# Reshaping an antibody against FtsK

The target is the cell division protein FtsK from Bacillaceae: MSDQYLSDEIAEKHYEEAKEFVIAMQAASVSMMQRRFRIGYMSAAKIIDCLEENGIIGPYEGSKPRKILIQK

The starting antibody Fv, with heavy (H:) and light (L:) chains each numbered sequentially: VH: EVQLVESGGGVVQPGRSLRLSCAASGFTFTKTSMHWVRQAPGKGLEWVAVIGAFGNGTYYADSVKGRFTISRDNSKSTLYLQMNNLRAEDTAVYYCARPQRVYYPSNPGRFGFQLYWGQGTLVTVSS VL: QSVLTQPPSVSAAPGQKVTISCSGSSSNIGLYGVSWYQQLPGTAPKLLIYDVNKRPSGIPDRFSGSKSGTSATLGITGLQTGDEADYYCGTRGGPLTRVVFGGGTKLTVL

Co-folded model of the target and the binder:
Amino acid sequence: MSDQYLSDEIAEKHYEEAKEFVIAMQAASVSMMQRRFRIGYMSAAKIIDCLEENGIIGPYEGSKPRKILIQK
Amino acid sequence: EVQLVESGGGVVQPGRSLRLSCAASGFTFTKTSMHWVRQAPGKGLEWVAVIGAFGNGTYYADSVKGRFTISRDNSKSTLYLQMNNLRAEDTAVYYCARPQRVYYPSNPGRFGFQLYWGQGTLVTVSS
Amino acid sequence: QSVLTQPPSVSAAPGQKVTISCSGSSSNIGLYGVSWYQQLPGTAPKLLIYDVNKRPSGIPDRFSGSKSGTSATLGITGLQTGDEADYYCGTRGGPLTRVVFGGGTKLTVL
């Protein structure tokens, strides 16, 4: 039923910086978020999901990297 | 218990406007993207719009782009759909829908979701 | 035109089994799980199956789902007259977290 993100506040805290980081790097992955912000998988995955929801990055493409939809 | 209650539907003439509301409860509204989905009489489901939780990113079906605006008031746990320049083909029951995220643990960054639905509000656009 | 393709109708007698297909593409069903929604006459859609084959609490096990490649299937056994409804498949697909639906299948229990 409900989202199980006890770390949702962590994702919210880092979201704007994550957006700027992804645009600057022209790359986005869950592992990038984990390493950059020293956060767990679930918070990092939430950041990636929100970047996609807001049109910053394209959808999951399997083994291919995500497209960055905002010009740096 | 998740509840989504739509209101604001009615009968309007083409070219006029309506604003739909959806009162939400039973989940953390501020942390959830929200959708509108519509269903014309006797027809199937058509996704209309989404608004994101964090950055309030918005996206629209091509059929409504430029005429409809999705918005939210997190202090009131309420989702809105402003519908301008209404056309006969906009006649439909409009549903507010809340996604629940589905993870794929072996595929990081891959997300799906399912939808939970409100009861709908009818919009009729006729001359 | 719906993004996902379903047969417009299916029918079977009480107690029998029916399947409903949902055909998509590599960019939706090929990548994401499939949800199924039941819409009884005059009501809102209700989640029936999520993530291909999982049932929410309260949905009996005579409802089942599966996926192969870019197609998904809803199975219903032990048909009851109360199962007469429209059934929709849906998935996450395309850019910008859009939800896509099938055109719906009307189930008649004869």

Every structure and binding effect described here is a computed prediction rather than a measurement.

## 1. H:Tyr103Ile + L:Leu31Phe

Problem: H:Tyr103 in CDR-H3 rests against target Met42, and L:Leu31 in CDR-L1 against target Tyr60. Compared with the starting design, our first incumbent, does this mutant bind better?

Solution: No, predicted binding declines, and the incumbent stays. The mutant cannot be placed reliably on FtsK, so neither replacement can be singled out.

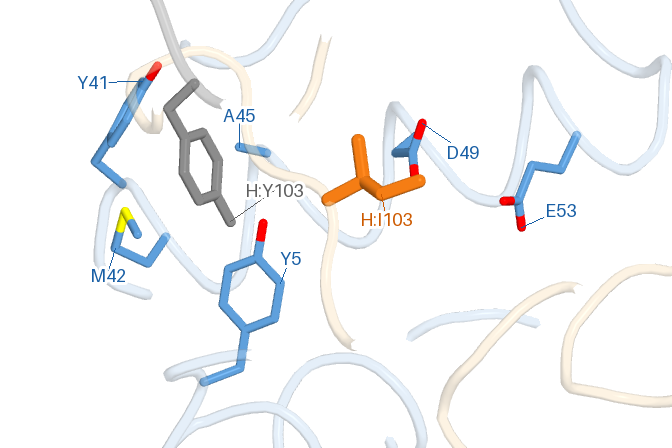
H:Tyr103Ile overlaid on the starting pose near target Tyr41 and Met42, with the old side chain gray, the new one orange and target residues blue. Here and below, any dashes link polar atoms that lie close in one sampled model; the text goes by what most predictions agree on, which may be fewer bonds.

## 2. H:Phe54Glu + L:Pro95Arg

Problem: H:Phe54 in CDR-H2 lies against target Ala11, Glu12, Tyr15, Lys46 and Cys50, while L:Pro95 in CDR-L3 grazes target Pro59. Do these replacements compromise binding?

Solution: Yes, modelled binding weakens, and the pair is dropped. No dependable pose emerges. Trading an aromatic ring for a negative charge beside target Glu12 is a plausible cause, though it is not tested alone.

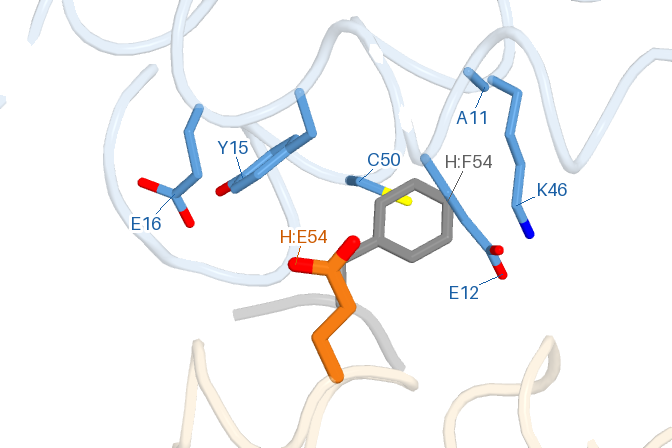
H:Phe54Glu overlaid on the starting pose near target Glu12, Tyr15 and Cys50.

## 3. H:Arg101Trp + L:Tyr32Gly + L:Arg92Lys

Problem: H:Arg101 in CDR-H3 touches target Asp49, close to the like charge of target Lys46. L:Tyr32 brushes target Pro59 and Tyr60, and L:Arg92 forms a salt bridge with target Glu52. What is the expected outcome?

Solution: Probably much weaker binding, so the incumbent stays. Altering two arginines that face acidic residues may be costly, but there is no trustworthy pose to confirm this.

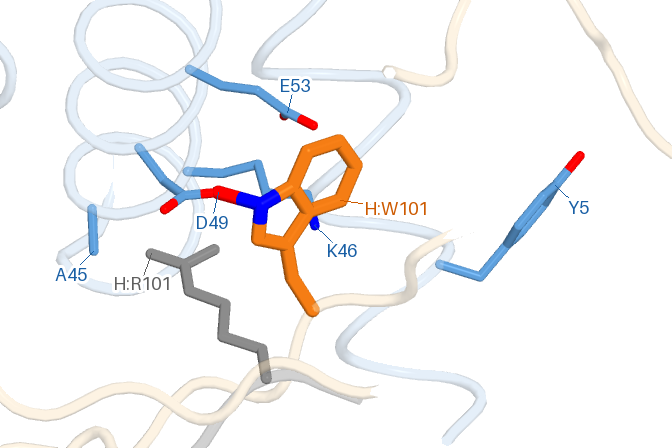
H:Arg101Trp near target Lys46, Asp49 and Glu53.

## 4. H:Lys31Val + H:Ala53Pro

Problem: H:Lys31 in CDR-H1 contacts target Asp8 and Glu12, and H:Ala53 in CDR-H2 just reaches target Glu53. Does this version improve on the incumbent?

Solution: Yes, predicted binding improves greatly, making it the new incumbent. H:Val31 keeps both contacts and adds packing and a backbone hydrogen bond to target Lys46. H:Pro53 settles against target Cys50 and Glu53, with its backbone bonding to target Asn54. H:Thr28 and H:Thr30 also gain contacts, while H:Phe54 and H:Tyr59 lose some. Compact side chains may seat these loops better on the helices, although the credit belongs to the pair.

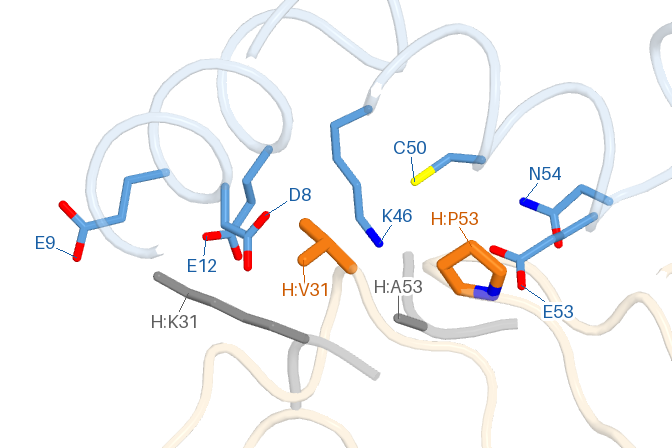
H:Lys31Val + H:Ala53Pro with target Asp8, Glu12, Lys46, Cys50 and Asn54.

## 5. H:Gly52Leu + H:Gln100Met + H:Pro105Asn

Problem: H:Gly52 in CDR-H2 skims target Glu53 and Asn54. In CDR-H3, H:Gln100 grazes target Gln4 and H:Pro105 leans on target Tyr41. Does this mutant harm binding?

Solution: Yes, computed binding falls, and it is set aside. H:Leu52 presses on target Glu53 and Asn54, but H:Met100 has no lasting contact and H:Asn105 only brushes target Tyr41. The pose shifts: H:Arg101 and H:Tyr103 lose their bonds to target Asp49, and the arginine pairs with target Asp8 instead. Those losses may outweigh the added packing.

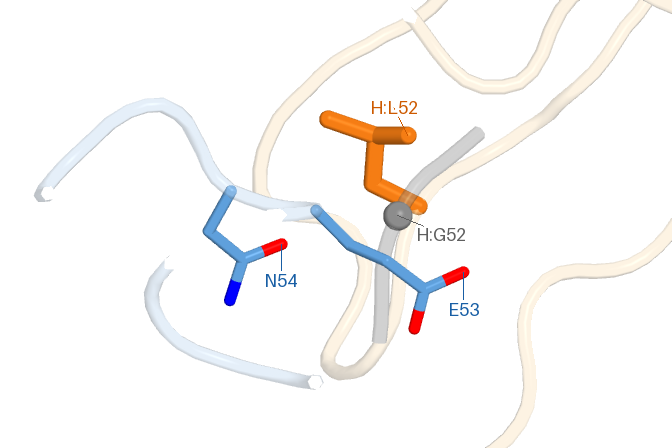
H:Gly52Leu beside target Glu53 and Asn54.

## 6. H:Arg110Lys

Problem: H:Arg110 in CDR-H3 lies against Tyr60 in a target loop. What should we expect from H:Arg110Lys?

Solution: Probably unchanged binding, so arginine stays. Lysine keeps the charge but makes no steady contact, suggesting that this touch on target Tyr60 contributes little.

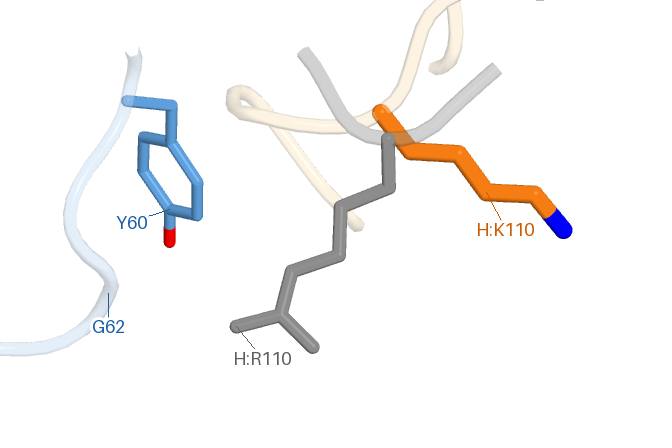
H:Arg110Lys near target Tyr60 and Gly62.

## 7. H:Thr28Ile

Problem: H:Thr28 in CDR-H1 touches target Asp8. Does the isoleucine version bind better than the incumbent?

Solution: Yes, predicted binding improves, and the replacement is carried forward. H:Ile28 spans target Tyr5, Asp8, Glu9 and Glu12, though H:Thr30 and H:Phe54 each lose some packing. Even acidic side chains have nonpolar stems, and isoleucine probably benefits from covering these along with the tyrosine.

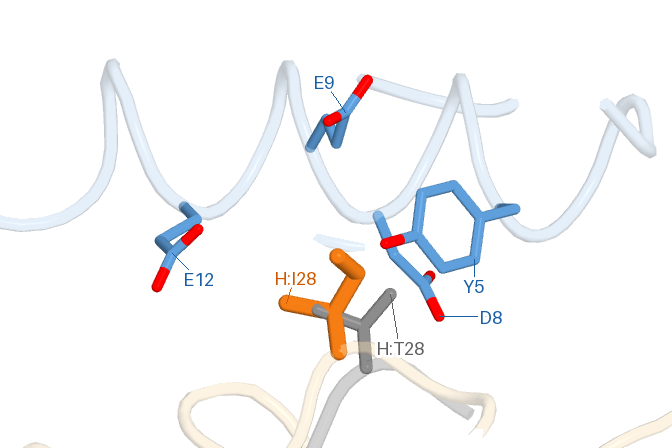
H:Thr28Ile with target Tyr5, Asp8, Glu9 and Glu12.

## 8. H:Thr30Tyr

Problem: H:Thr30 in CDR-H1 hydrogen-bonds to target Glu12. Does H:Thr30Tyr compromise binding?

Solution: Yes, modelled binding drops sharply, so threonine stays. Tyrosine touches target Glu12 without the hydrogen bond, and H:Ile28 loses contact with that glutamate. The ring probably carries its hydroxyl too far out to do threonine's job.

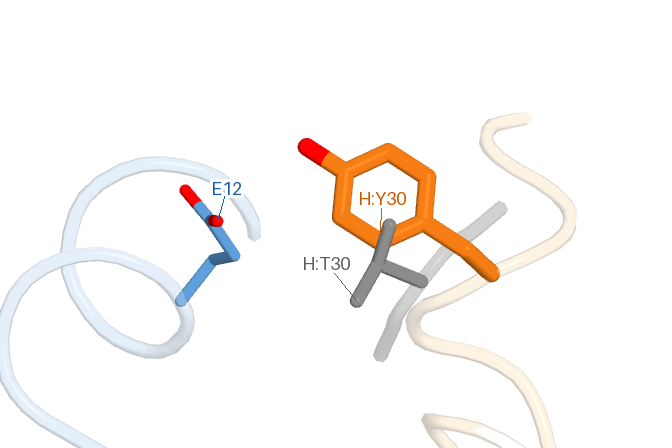
H:Thr30Tyr beside target Glu12.

## 9. L:Pro95Ser

Problem: L:Pro95 in CDR-L3 has no persistent target contact in the incumbent. What is the expected outcome of L:Pro95Ser?

Solution: Probably similar binding, and proline is retained. Serine also stays clear of FtsK, which likely explains the tolerance. H:Tyr103 loses a contact with target Tyr41 at no evident cost.

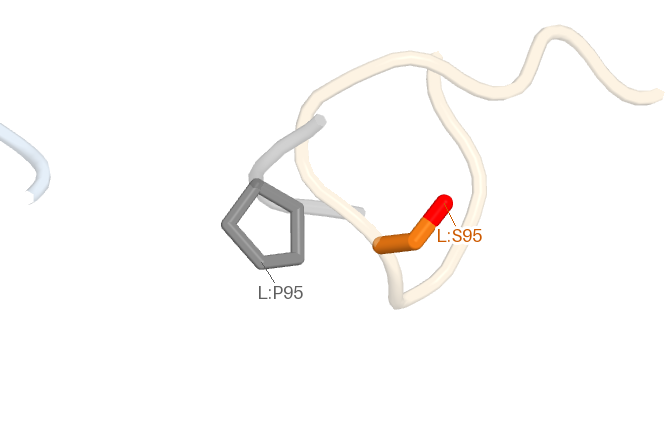
L:Pro95Ser with the old binder overlaid on the new pose and no target residue close enough to draw.

## 10. H:Thr30Val + H:Pro53Ile + L:Leu96Glu

Problem: H:Thr30 bonds to target Glu12, H:Pro53 engages target Cys50, Glu53 and Asn54, and L:Leu96 in CDR-L3 grazes target Glu52. Is binding improved in this mutant?

Solution: No, predicted binding declines steeply, and the incumbent holds. The pose is uncertain, so only chemistry offers clues: valine lacks threonine's hydroxyl, isoleucine removes proline's backbone constraint, and glutamate adds negative charge near target Glu52.

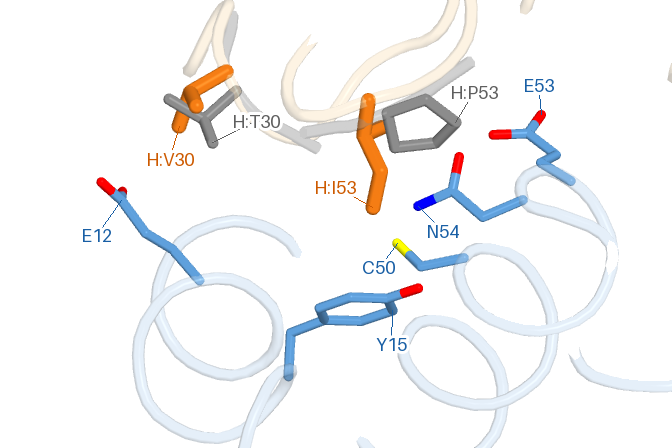
H:Thr30Val + H:Pro53Ile near target Glu12, Cys50 and Asn54.

## 11. H:Pro53Phe + H:Asn56Pro + H:Gly109Pro

Problem: In CDR-H2, H:Pro53 sits on target Cys50 and Glu53 and bonds to target Asn54, which H:Asn56 also touches. H:Gly109 in CDR-H3 skims target Tyr60. Do these replacements weaken binding?

Solution: Yes, severely in the prediction, and none is kept. H:Phe53 retains only target Cys50, H:Pro56 scarcely reaches target Asn54, and H:Pro109 meets target Tyr41 and Ala45. As the pose shifts, CDR-H3 gains contacts while H:Ile28 and H:Val31 lose some. The gains apparently cannot make up for disturbing the other heavy-chain loops.

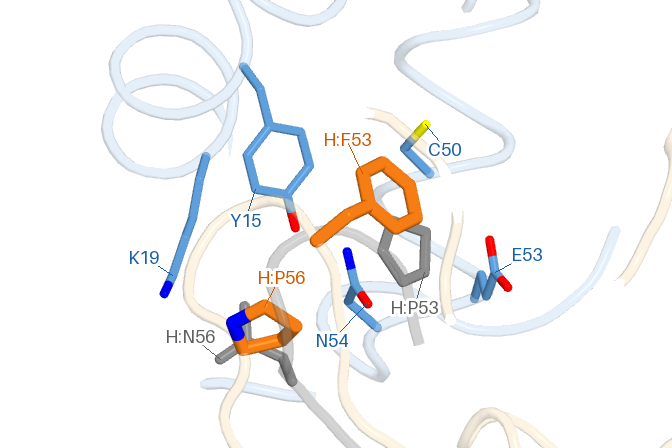
H:Pro53Phe + H:Asn56Pro near target Cys50, Glu53 and Asn54.

## 12. H:Val31Leu

Problem: H:Val31 in CDR-H1 nestles among target Asp8, Glu12 and Lys46, with a backbone hydrogen bond to the lysine. What should leucine do here?

Solution: It probably diminishes binding greatly, so valine stays. Leucine additionally reaches target Ala11 and Cys50 but loses the hydrogen bond. One extra carbon may be enough to hold the backbone away from its partner, so more contact need not mean a better fit.

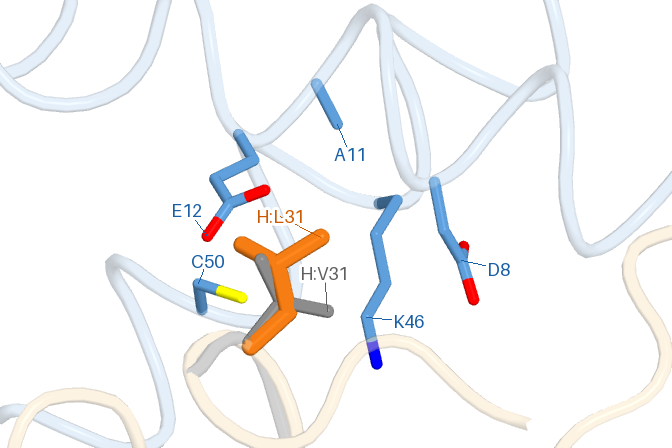
H:Val31Leu among target Asp8, Ala11, Glu12, Lys46 and Cys50.

## 13. H:Arg101Lys

Problem: H:Arg101 in CDR-H3 forms a salt bridge with target Asp49. Does the lysine version outperform the incumbent?

Solution: No, predicted binding is on a par, and arginine remains. Lysine keeps that bridge and adds one to target Glu53. Positive charge seems to matter more here than which side chain supplies it.

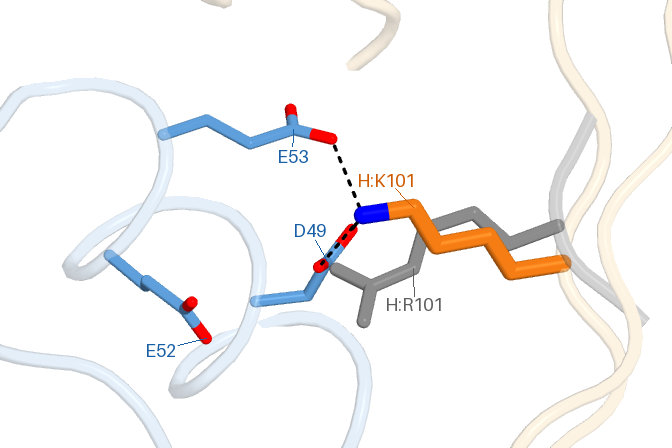
H:Arg101Lys facing target Asp49, Glu52 and Glu53.

## 14. H:Thr30Ser + H:Val31Phe

Problem: In CDR-H1, H:Thr30 hydrogen-bonds to target Glu12, and the H:Val31 backbone to target Lys46. Does this pair compromise binding?

Solution: Yes, computed binding is far weaker, and the pair is discarded. Serine preserves its bond. Phenylalanine spreads onto target Ala11, Tyr15 and Cys50, but the backbone bond to target Lys46 disappears, as does the one from H:Pro53 to target Asn54. Given the leucine result, bulk at H:31 is the likelier cause.

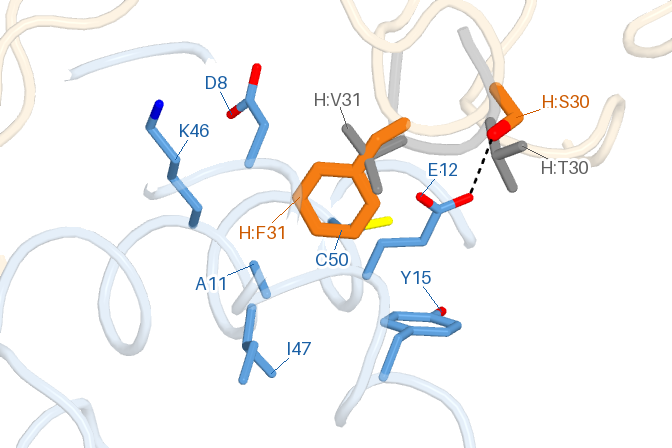
H:Thr30Ser + H:Val31Phe near target Glu12, Tyr15, Lys46 and Cys50.

## 15. H:Asn56Gly + H:Gly57Thr + L:Leu96Pro

Problem: In CDR-H2, H:Asn56 touches target Asn54 and H:Gly57 has no stable contact. L:Leu96 brushes target Glu52. What is the expected outcome?

Solution: Probably improved binding, and this mutant becomes the incumbent. H:Thr57 lies against target Asn54 and hydrogen-bonds with it through both backbone and side chain. H:Pro53 now packs there too, while H:Gly56 only grazes it and L:Pro96 has no steady partner. The new bonds plausibly drive the gain, although no mutant isolates them.

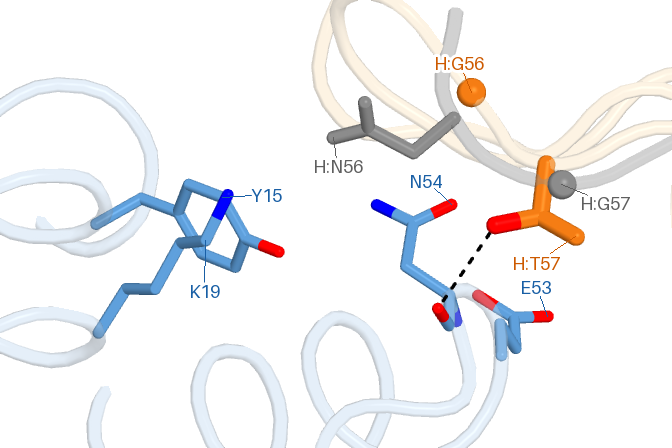
H:Asn56Gly + H:Gly57Thr near target Glu53 and Asn54.

## 16. H:Val31Tyr + H:Ser33Asn + H:Pro105Leu

Problem: H:Val31 contacts target Asp8, Glu12 and Lys46, its CDR-H1 neighbor H:Ser33 hydrogen-bonds to target Glu53, and H:Pro105 rests on target Tyr41. Does this version bind better?

Solution: No, modelled binding is much worse, so the incumbent stands. H:Asn33 keeps its bond, but H:Leu105 hardly reaches target Tyr41. H:Tyr31 trades target Glu12 for Cys50 and loses its backbone bond, and H:Thr30 loses its hydrogen bond too. Crowding at H:31 is again a reasonable suspect.

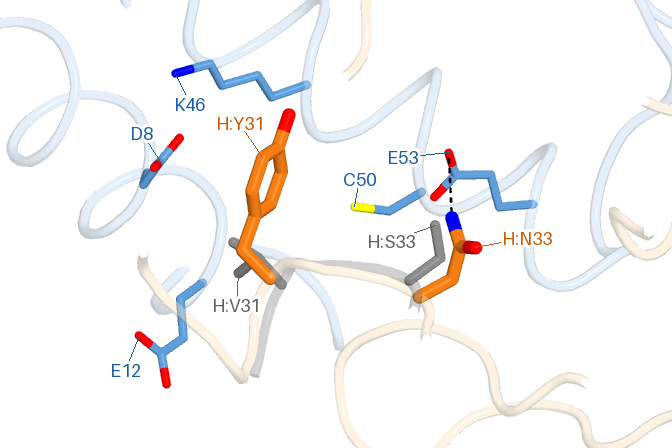
H:Val31Tyr + H:Ser33Asn near target Glu12, Lys46 and Glu53.

## 17. H:Gly109Ser

Problem: H:Gly109 in CDR-H3 lightly touches target Tyr60. Does H:Gly109Ser compromise binding?

Solution: No, predicted binding is about the same, and glycine stays. Serine makes fuller contact with target Tyr60, again suggesting that this loop residue offers little reward.

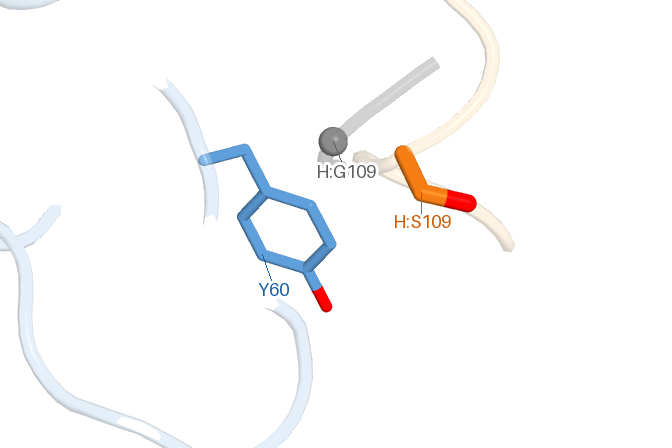
H:Gly109Ser beside target Tyr60.

## 18. H:Phe27Tyr + H:Phe54Tyr + H:Phe111Leu

Problem: H:Phe27 in CDR-H1 grazes target Tyr5, H:Phe54 covers target Glu12, Tyr15 and Cys50, and H:Phe111 in CDR-H3 has no lasting contact. What outcome should we expect?

Solution: Probably diminished binding, leaving the incumbent in place. H:Tyr54 gains a hydrogen bond to the backbone of target Glu12 but loses target Cys50, while contacts at the other two positions are unchanged. The site may prefer a nonpolar ring, though the other replacements could affect loop shape.

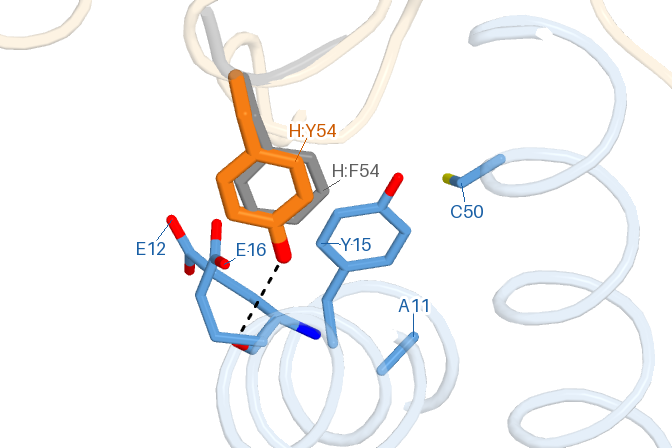
H:Phe54Tyr near target Glu12, Tyr15 and Cys50.

## What FtsK wants from a binder

The best design is mutant 15, which carries H:Thr28Ile + H:Lys31Val + H:Ala53Pro + H:Asn56Gly + H:Gly57Thr + L:Leu96Pro. It has a confidently modelled interface and is predicted to bind far better than the start.

Its sequence: VH: EVQLVESGGGVVQPGRSLRLSCAASGFIFTVTSMHWVRQAPGKGLEWVAVIGPFGGTTYYADSVKGRFTISRDNSKSTLYLQMNNLRAEDTAVYYCARPQRVYYPSNPGRFGFQLYWGQGTLVTVSS VL: QSVLTQPPSVSAAPGQKVTISCSGSSSNIGLYGVSWYQQLPGTAPKLLIYDVNKRPSGIPDRFSGSKSGTSATLGITGLQTGDEADYYCGTRGGPPTRVVFGGGTKLTVL

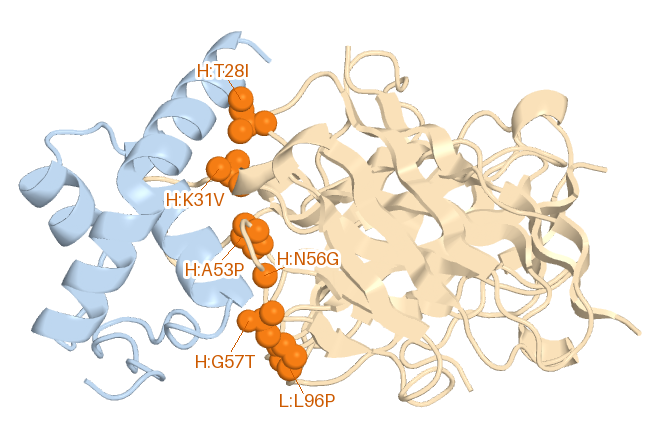
The final complex, with FtsK pale blue, the antibody pale orange and side chains that differ from the start as orange spheres.

The predictions favor a close fit of the heavy-chain loops to FtsK's largely acidic helices. In CDR-H1, that means nonpolar isoleucine at H:28 over target Tyr5, Asp8, Glu9 and Glu12, a small hydroxyl side chain at H:30 for target Glu12, and compact valine at H:31, whose backbone bonds to target Lys46. In CDR-H2, they favor proline at H:53 and threonine at H:57 around target Asn54, with phenylalanine at H:54 against target Tyr15 and Cys50, although these positions change only in combinations.

Target Asp49, Glu52 and Glu53 are met by positive charges and hydrogen-bond donors: arginine or lysine at H:101, together with L:Arg92, H:Tyr103 and H:Ser33. H:Pro105 adds packing against target Tyr41, whereas contact with target Tyr60 seems to matter little.

The predictions argue against bulky side chains at H:30, H:31 and probably H:53, and against extra packing that costs an existing hydrogen bond or salt bridge.